# Fitting a nanobody to a Streptomyces SH3 domain-containing protein

This site on a Streptomyces SH3 domain-containing protein poses a mixed chemical problem. Tyrosines on its strands offer both nonpolar rings and polar hydroxyls, while charged side chains and loop backbone lie nearby. A binder has to cover the nonpolar surfaces and still give buried polar groups a partner.

Target sequence: MVFGLSTLFLAVGLGAAPSAVADAEDAAVCTHPSWSNKDSGVDYVRAALEEAPIRTGPNSGCGVVGMARYTDKVYLHCYTYNSAGNTWSHVRAVSIYDGREISGWIWDSNLVDHGSTQLC

Starting nanobody: QLQLVESGGGLVQAGGSMRLSCAASGSISGYNMGWHRQAPGKQRELVAAIDDGGTYYDDSVKGRFTISRDNTKNTVYLQMNSLKVEDTAVYYCARYSIYSKGPDYWGQGTQVTVSS

Predicted starting complex, target first:
Amino acid sequence: MVFGLSTLFLAVGLGAAPSAVADAEDAAVCTHPSWSNKDSGVDYVRAALEEAPIRTGPNSGCGVVGMARYTDKVYLHCYTYNSAGNTWSHVRAVSIYDGREISGWIWDSNLVDHGSTQLC
Amino acid sequence: QLQLVESGGGLVQAGGSMRLSCAASGSISGYNMGWHRQAPGKQRELVAAIDDGGTYYDDSVKGRFTISRDNTKNTVYLQMNSLKVEDTAVYYCARYSIYSKGPDYWGQGTQVTVSS
């Protein structure tokens, strides 16, 4: 029996491959900041995007709960900052066709009116 | 093009206080403003932000740091009290874009060193 084993994982100059990405803001901060429903505003995803992800936390590395389409009404709750200083709103997106709802965090830059004006 | 210039950094003993200022060459009225910091070997991270609706603080500085602004002087401040060695970093002022809602302009930074 041969085991192969010791595949030498060496080292292709891997260190170089990834990433200039500033990843500090991603998975480690998907524990939710507190939020509350402080805003009575409605927003929409920018039509040029067609849709944007609603996520489990206020960072691009956080898991996607679902996609808000540009036709969905985006009911605003409040916004917060992530560690990079970008603002994200907690929202409830509602399909005008069947009433399906998705709640979570959306990057304010994806919204026509730039999201909530009430800090969480 | 907007310029942001931080001042007020330096060496301070733990438990001490320090106030940073950020002077803008243009209007900051209507813009969110923030202080970020970068410790050696770490990523630059938000410390405090201020907008028309209120203030935000990272948990590590709540109760010790206060951000404020004077729009007539186009200046943002960071009052830092009860300083700890882990507050040692270069502190950067930022003005945030109304559109992307994230940092758009940065200062060159001011060093804060807290000695025990």

All structures and outcomes here are computed predictions, not laboratory measurements. Numbering runs sequentially along each chain and follows no antibody scheme.

At the start, binder residues Leu46, Ala49, Tyr56 and Tyr96 gather around target Tyr81, and binder Lys101 forms a salt bridge with target Asp108. Each mutant is made from, and compared with, the best design so far, called the parent.

## 1. Tyr56Ile

Binder Tyr56, in CDR2, rests against target Tyr81 and is changed to isoleucine. The predicted grip on the target loosens greatly. The mutant has no reliable bound pose, which suggests that a short, branched side chain cannot stand in for the broad ring.

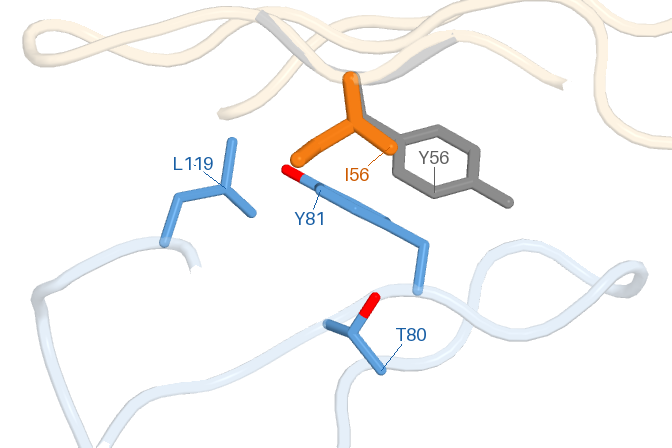
Tyr56Ile laid onto the parent's pose, with the old side chain gray, the new one orange, and target Thr80, Tyr81 and Leu119 blue. Throughout, dashed lines are the polar contacts of just the one model drawn; the text follows the consensus of the predictions, so the two can differ.

## 2. Asn32Ser

Binder Asn32, in CDR1, hydrogen-bonds to target Tyr81. For the Asn32Ser mutant, predicted affinity falls relative to the parent. Serine bonds to the same tyrosine, so the contacts do not explain the loss.

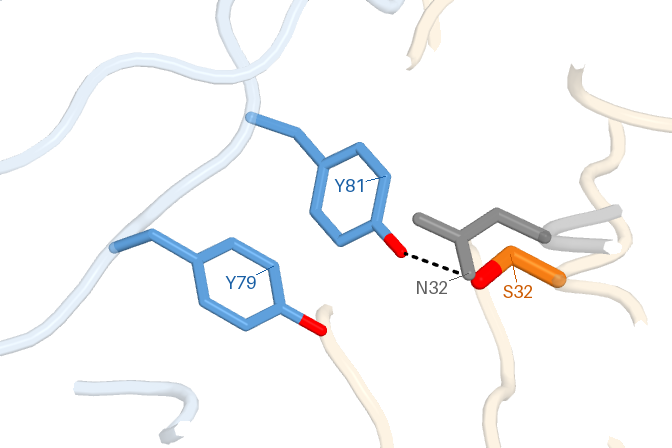
Asn32Ser beside target Tyr79 and Tyr81.

## 3. Ser100Thr

Binder Ser100, in CDR3, only grazes target Ser109. Given Ser100Thr, modelled binding rises, and this mutant becomes the parent.

The threonine makes no lasting contact, but the nanobody shifts on the target. Binder Asn32 gains a hydrogen bond to target Tyr79, and binder Asp51 settles against target Leu119 and bonds to its backbone. Binder Leu46 lets go of target Ser83, and binder Ala49 of target Tyr81. The benefit is probably indirect, perhaps because the branched threonine restricts the shape of CDR3.

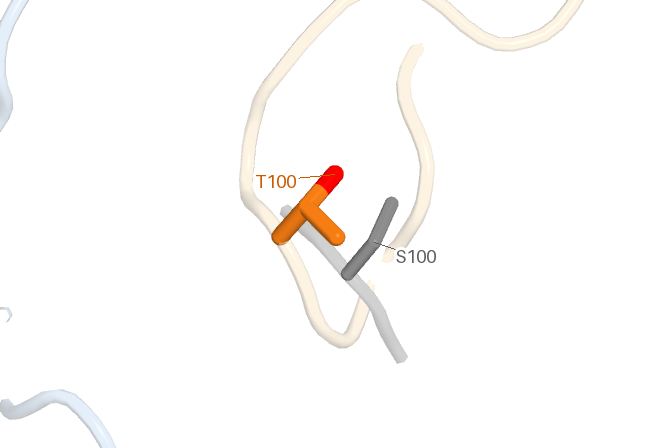
Ser100Thr, with the earlier binder laid onto the new pose and no target residue close enough to draw.

## 4. Asn32Met and Tyr56Leu

Methionine replaces binder Asn32, which bonds to target Tyr79 and Tyr81, and leucine replaces binder Tyr56, which now lies against target Tyr81 and Leu119. The computed grip becomes far looser. No dependable pose emerges. Losing the amide, the ring or both could be responsible, and this mutant cannot separate them.

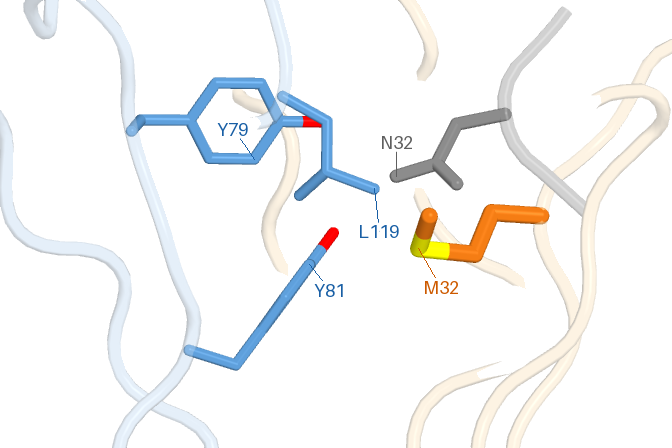
The Asn32Met change with target Tyr79, Tyr81 and Leu119.

## 5. Gly53Ser

The backbone of binder Gly53, in CDR2, hydrogen-bonds to target Lys38. With serine here, expected affinity falls below the parent's. The serine bonds to the backbone of target Leu119 instead, and binder Tyr56 loses touch with that leucine. Glycine may permit a turn that presents the backbone better to the target's lysine.

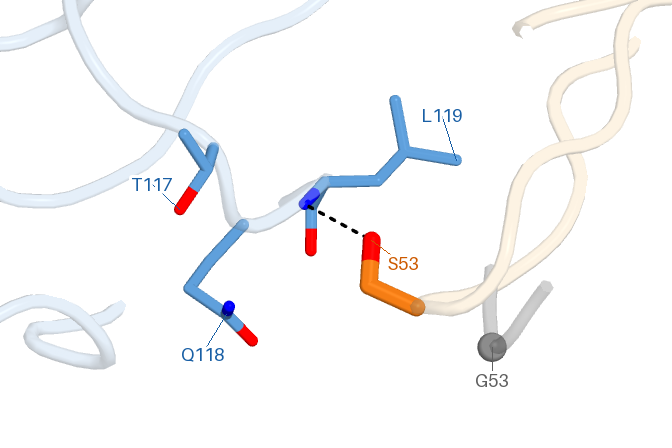
Gly53Ser near target Thr117, Gln118 and Leu119, with the parent laid onto the new pose.

## 6. Pro103Phe

Binder Pro103, in CDR3, has no persistent target contact in this parent. Given Pro103Phe, predicted binding drops.

The new ring meets target Tyr81 and Gly85, and binder Leu46 and Ala49 recover contacts seen at the start. However, CDR2 loses its hydrogen bonds to target Lys38 and Leu119, and binder Tyr56 leaves that leucine. Packing gained on one side of the site seems not to repay what is lost on the other.

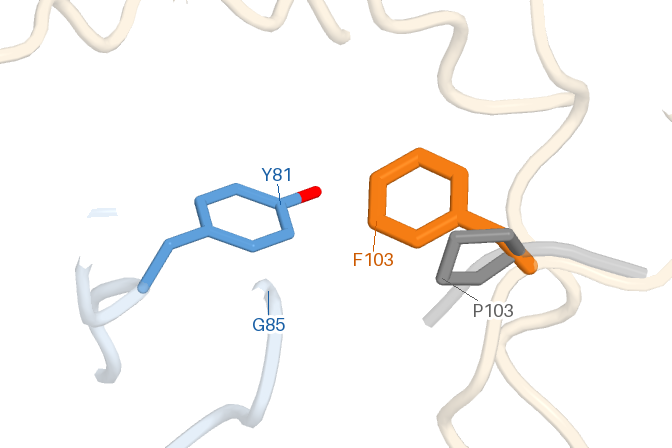
Pro103Phe near target Tyr81 and Gly85, with the parent laid onto the new pose.

## 7. Tyr56Leu and Asp58Ser

In the binder's CDR2, leucine replaces Tyr56, which contacts target Tyr81 and Leu119, and serine replaces Asp58, which has no regular partner. The modelled hold on the target weakens sharply. The mutant cannot be placed with confidence. Loss of the ring is the likelier cause, given Tyr56Ile, although Asp58Ser may contribute.

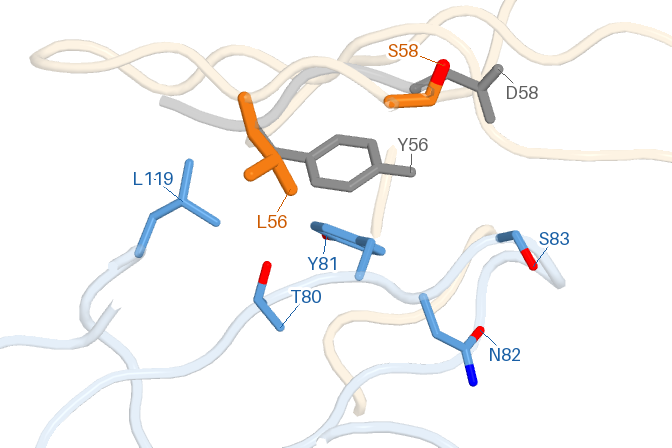
Tyr56Leu and Asp58Ser with target Thr80, Tyr81, Asn82, Ser83 and Leu119.

## 8. Asp58Glu

Binder Asp58, which makes no sustained contact with the target, is lengthened by one carbon to glutamate. Predicted affinity falls far below the parent's. The carboxylate now lies near target Glu25, so repulsion between like charges is a plausible cause. Elsewhere, binder Ala49 regains target Tyr81 and binder Tyr56 loses target Leu119.

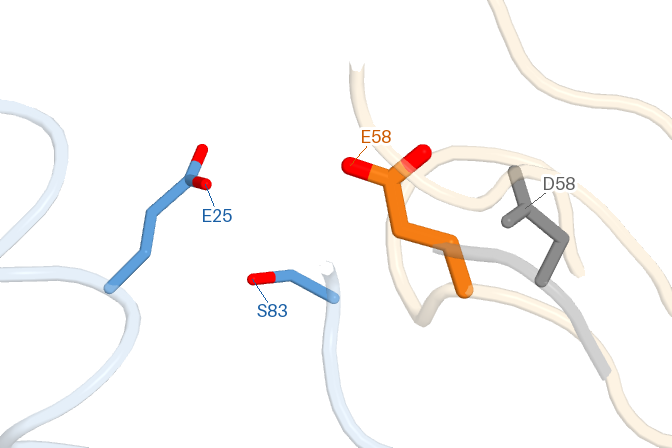
Asp58Glu with target Glu25 and Ser83.

## 9. Tyr96Ile and Lys101Leu

In CDR3, binder Tyr96 leans on target Tyr81. Binder Lys101 lies along target Tyr79 and Thr87, pairs with target Asp108, and hydrogen-bonds to the backbone of target His114 and Ser116, while its own backbone bonds to target Tyr81.

Given Tyr96Ile and Lys101Leu together, computed binding drops steeply. No trustworthy pose remains. Leucine can make neither the salt bridge nor the side-chain hydrogen bonds, which probably matters, but neither change is tested alone.

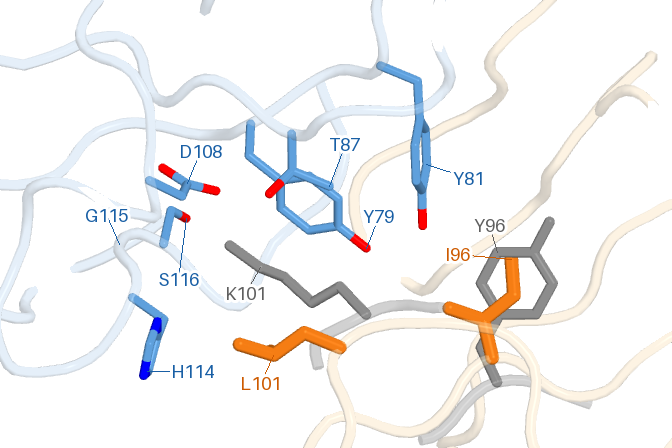
Tyr96Ile and Lys101Leu laid onto the parent's pose, with target residues including Tyr79, Tyr81, Asp108 and His114.

## 10. Gly54Trp

Binder Gly54, in CDR2, brushes target Lys38, Leu119 and Cys120 and is changed to tryptophan. The predicted grip loosens greatly. The complex has no well-defined arrangement, possibly because the indole is too bulky for this spot or because the turn needs glycine's flexibility.

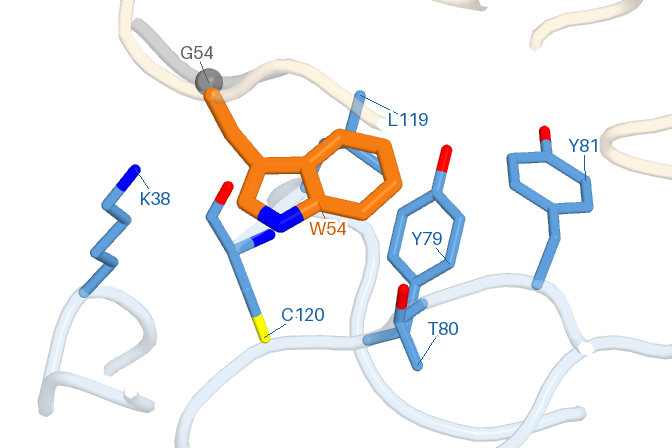
Gly54Trp laid onto the parent's pose, with target residues including Lys38, Leu119 and Cys120.

## 11. Thr55Lys

Binder Thr55, in CDR2, lightly touches target Leu119 and Cys120. For the Thr55Lys mutant, modelled affinity falls a long way. The lysine only skims target Leu119, and binder Tyr56 slips off that residue. These small differences hardly account for so large a loss, though a branched side chain here may help CDR2 keep its shape.

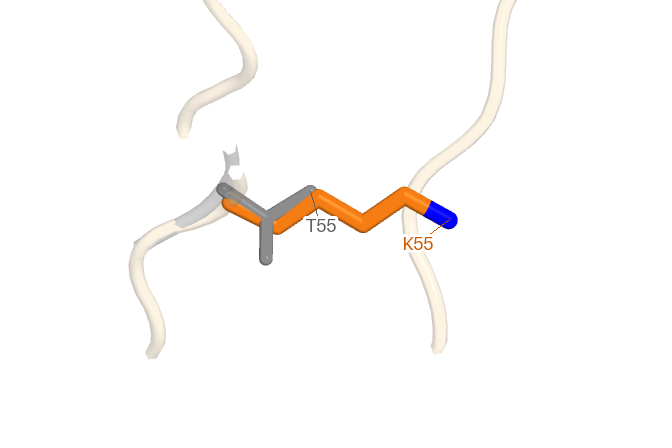
Thr55Lys, with the parent laid onto the new pose and no target residue near enough to show.

## 12. Asn32Pro

Binder Asn32 hydrogen-bonds to target Tyr79 and Tyr81. With proline in its place, expected binding drops sharply.

Proline makes neither bond and only grazes target Tyr81. The nanobody shifts, restoring the contacts of binder Leu46 with target Ser83 and binder Ala49 with target Tyr81, while binder Asp51 and Gly53 release target Leu119 and Lys38. In this parent, the damage may come largely from dislodging CDR2.

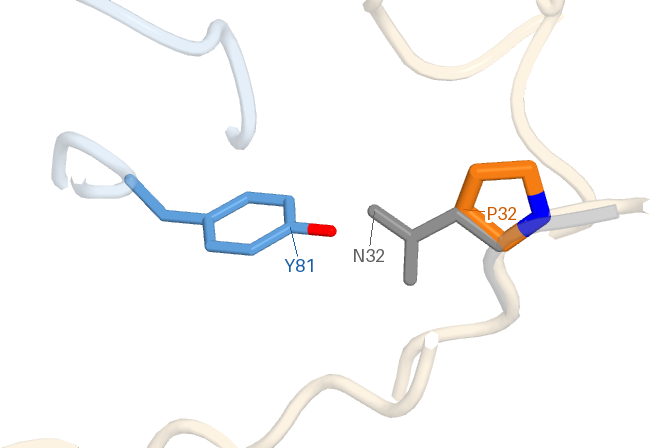
Asn32Pro near target Tyr81, with the parent laid onto the new pose.

## 13. Tyr96Gln

Binder Tyr96, whose ring sits against target Tyr81, is changed to glutamine. The predicted grip tightens, and the change joins Ser100Thr in the parent. Glutamine hydrogen-bonds to target Tyr81, which may gain more from a polar partner than from another ring. Binder Tyr56 loses target Leu119 here too, so that contact appears dispensable.

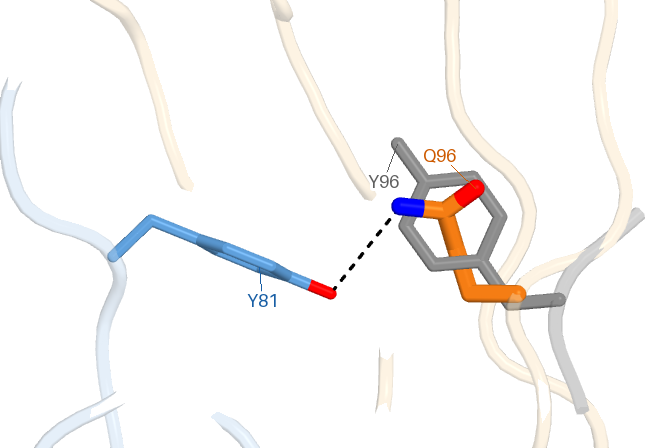
Tyr96Gln beside target Tyr81.

## 14. Pro103Phe

Binder Pro103, still without a stable target contact, is changed to phenylalanine in the parent that carries Gln96. Computed affinity falls steeply, and this time no credible pose is found. Phenylalanine is unfavorable in both backgrounds, which suggests that proline helps shape CDR3 or that a large ring disturbs the fit.

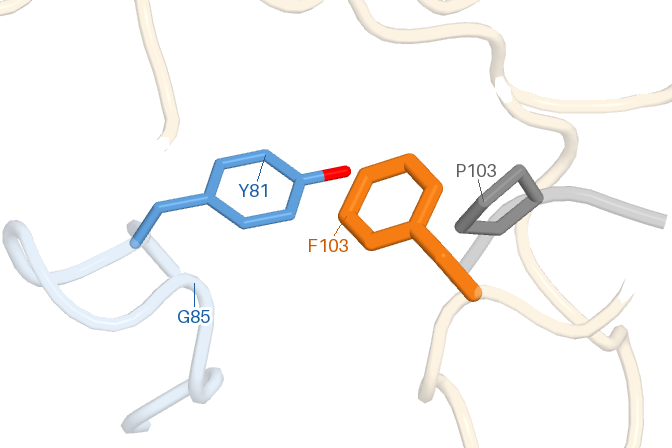
Pro103Phe with target Tyr81 and Gly85.

## 15. Asp51His

Binder Asp51, in CDR2, nestles against target Leu119 and hydrogen-bonds to its backbone. Given Asp51His, predicted binding drops greatly. The bound pose is uncertain. A compact carboxylate is a good acceptor for a backbone NH, and the larger imidazole probably cannot reproduce that geometry.

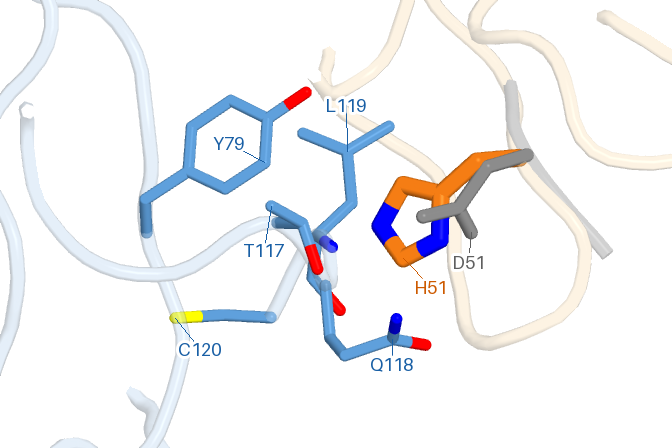
Asp51His laid onto the parent's pose, with target Tyr79 and Thr117 through Cys120.

## 16. Asn32Pro and Tyr99Val

Proline replaces binder Asn32, which bonds to target Tyr79 and Tyr81, and valine replaces binder Tyr99, a CDR3 residue resting on target His114. The modelled grip tightens, and both changes pass into the parent.

Valine keeps the histidine contact, proline just reaches target Tyr79, and binder Ala49 returns to target Tyr81. Unlike in mutant 12, CDR2 keeps its hydrogen bonds. Binder Gln96 or Val99 may make the proline acceptable, but the gain cannot be assigned to either new change alone.

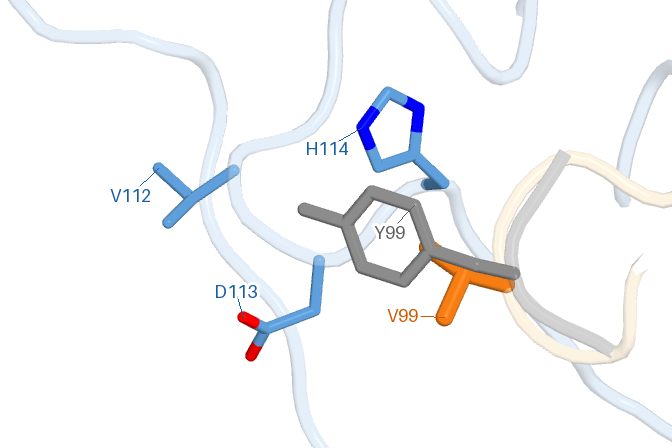
The Tyr99Val change with target Val112, Asp113 and His114.

## 17. Ile98Pro

Binder Ile98, in CDR3, makes glancing contact with target Thr117. For the Ile98Pro mutant, predicted affinity stays about level, and the parent is kept. Proline touches the same residue just as lightly, while binder Thr100 comes to rest on target His114. Position 98 seems peripheral to the interface.

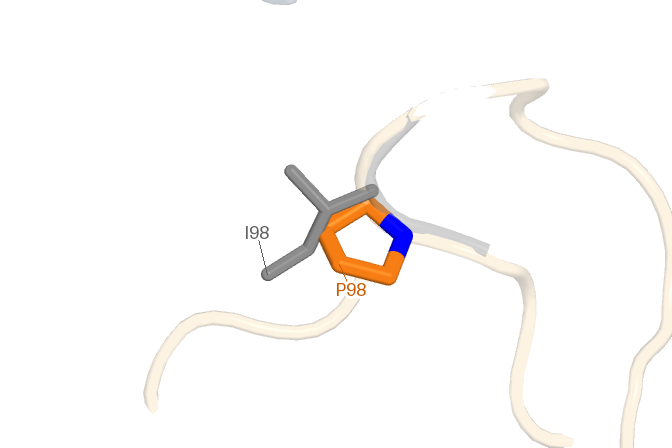
Ile98Pro, with no target residue close enough to draw.

## 18. Gly54Phe

Binder Gly54 sits at the edge of contact with target Lys38, Leu119 and Cys120. Given Gly54Phe, computed binding drops.

The ring presses against target Lys38 and Leu119, and binder Asp51 gains a bond to target Tyr79. However, binder Asp51, Gly53 and Gln96 lose their hydrogen bonds to target Leu119, Lys38 and Tyr81, respectively. As with tryptophan, bulk here probably unseats CDR2.

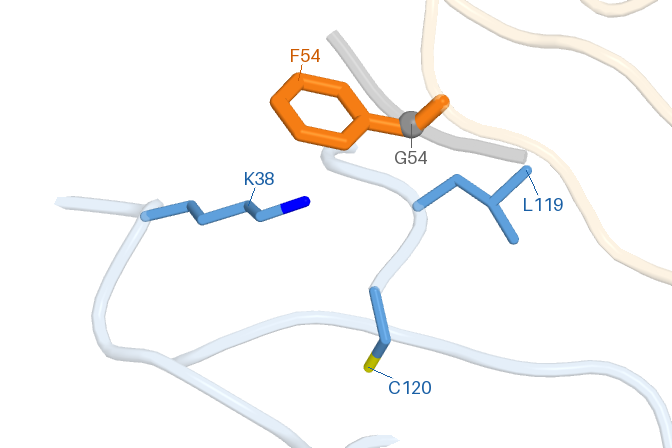
Gly54Phe with target Lys38, Leu119 and Cys120.

## 19. Thr55Ile

Binder Thr55, which brushes target Leu119 and Cys120, is changed to isoleucine. The expected grip remains much as it was, and the change is not carried forward. Isoleucine keeps the same faint contacts. Set beside Thr55Lys, this suggests that branching or lack of charge matters more here than the hydroxyl.

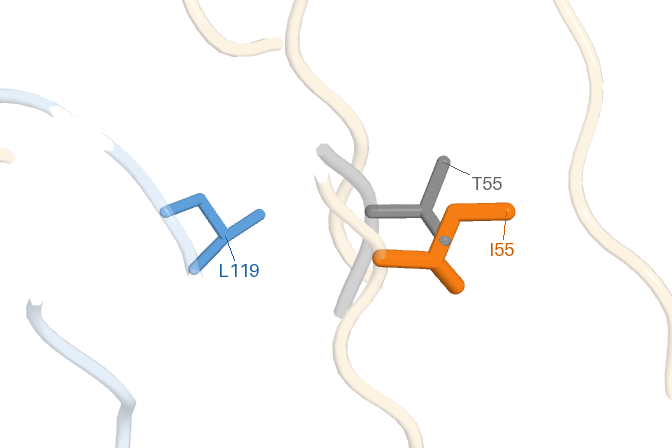
Thr55Ile beside target Leu119.

## The resulting design

The best design is mutant 16, which carries Asn32Pro, Tyr96Gln, Tyr99Val and Ser100Thr. It is predicted to bind far better than the starting nanobody, and its interface is modelled with confidence.

Final sequence: QLQLVESGGGLVQAGGSMRLSCAASGSISGYPMGWHRQAPGKQRELVAAIDDGGTYYDDSVKGRFTISRDNTKNTVYLQMNSLKVEDTAVYYCARQSIVTKGPDYWGQGTQVTVSS

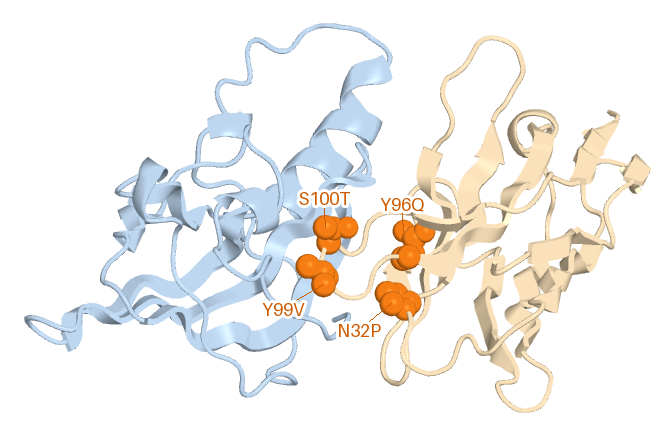
The whole final complex, with the target pale blue, the binder pale orange, and side chains that differ from the start as orange spheres.

## What this target wants from a binder

The predictions favor surrounding target Tyr81 with both packing and a polar partner. Binder Leu46, Ala49 and Tyr56 supply the packing, and Gln96 supplies a hydrogen bond. Binder Lys101 suits the adjoining surface, laying its long chain across target Tyr79 and Thr87 and bringing its charge to target Asp108 and nearby loop backbone. Valine at binder position 99 is enough to contact target His114.

In CDR2, the predictions favor Asp51 for bonding to the backbone of target Leu119, Gly53 for reaching target Lys38, glycine at position 54, and an uncharged, branched residue at 55. Threonine is preferred to serine at binder position 100, apparently for an indirect effect on the pose. Proline at binder position 32 depends on context and appears in an improved design only alongside Gln96 and Val99.

On the binder, the predictions argue against aliphatic replacements for Tyr56, large rings at 54 or 103, histidine at 51, lysine at 55, and a glutamate at 58 that approaches target Glu25. They also disfavor added packing that costs CDR2 its hydrogen bonds to target Lys38 and Leu119.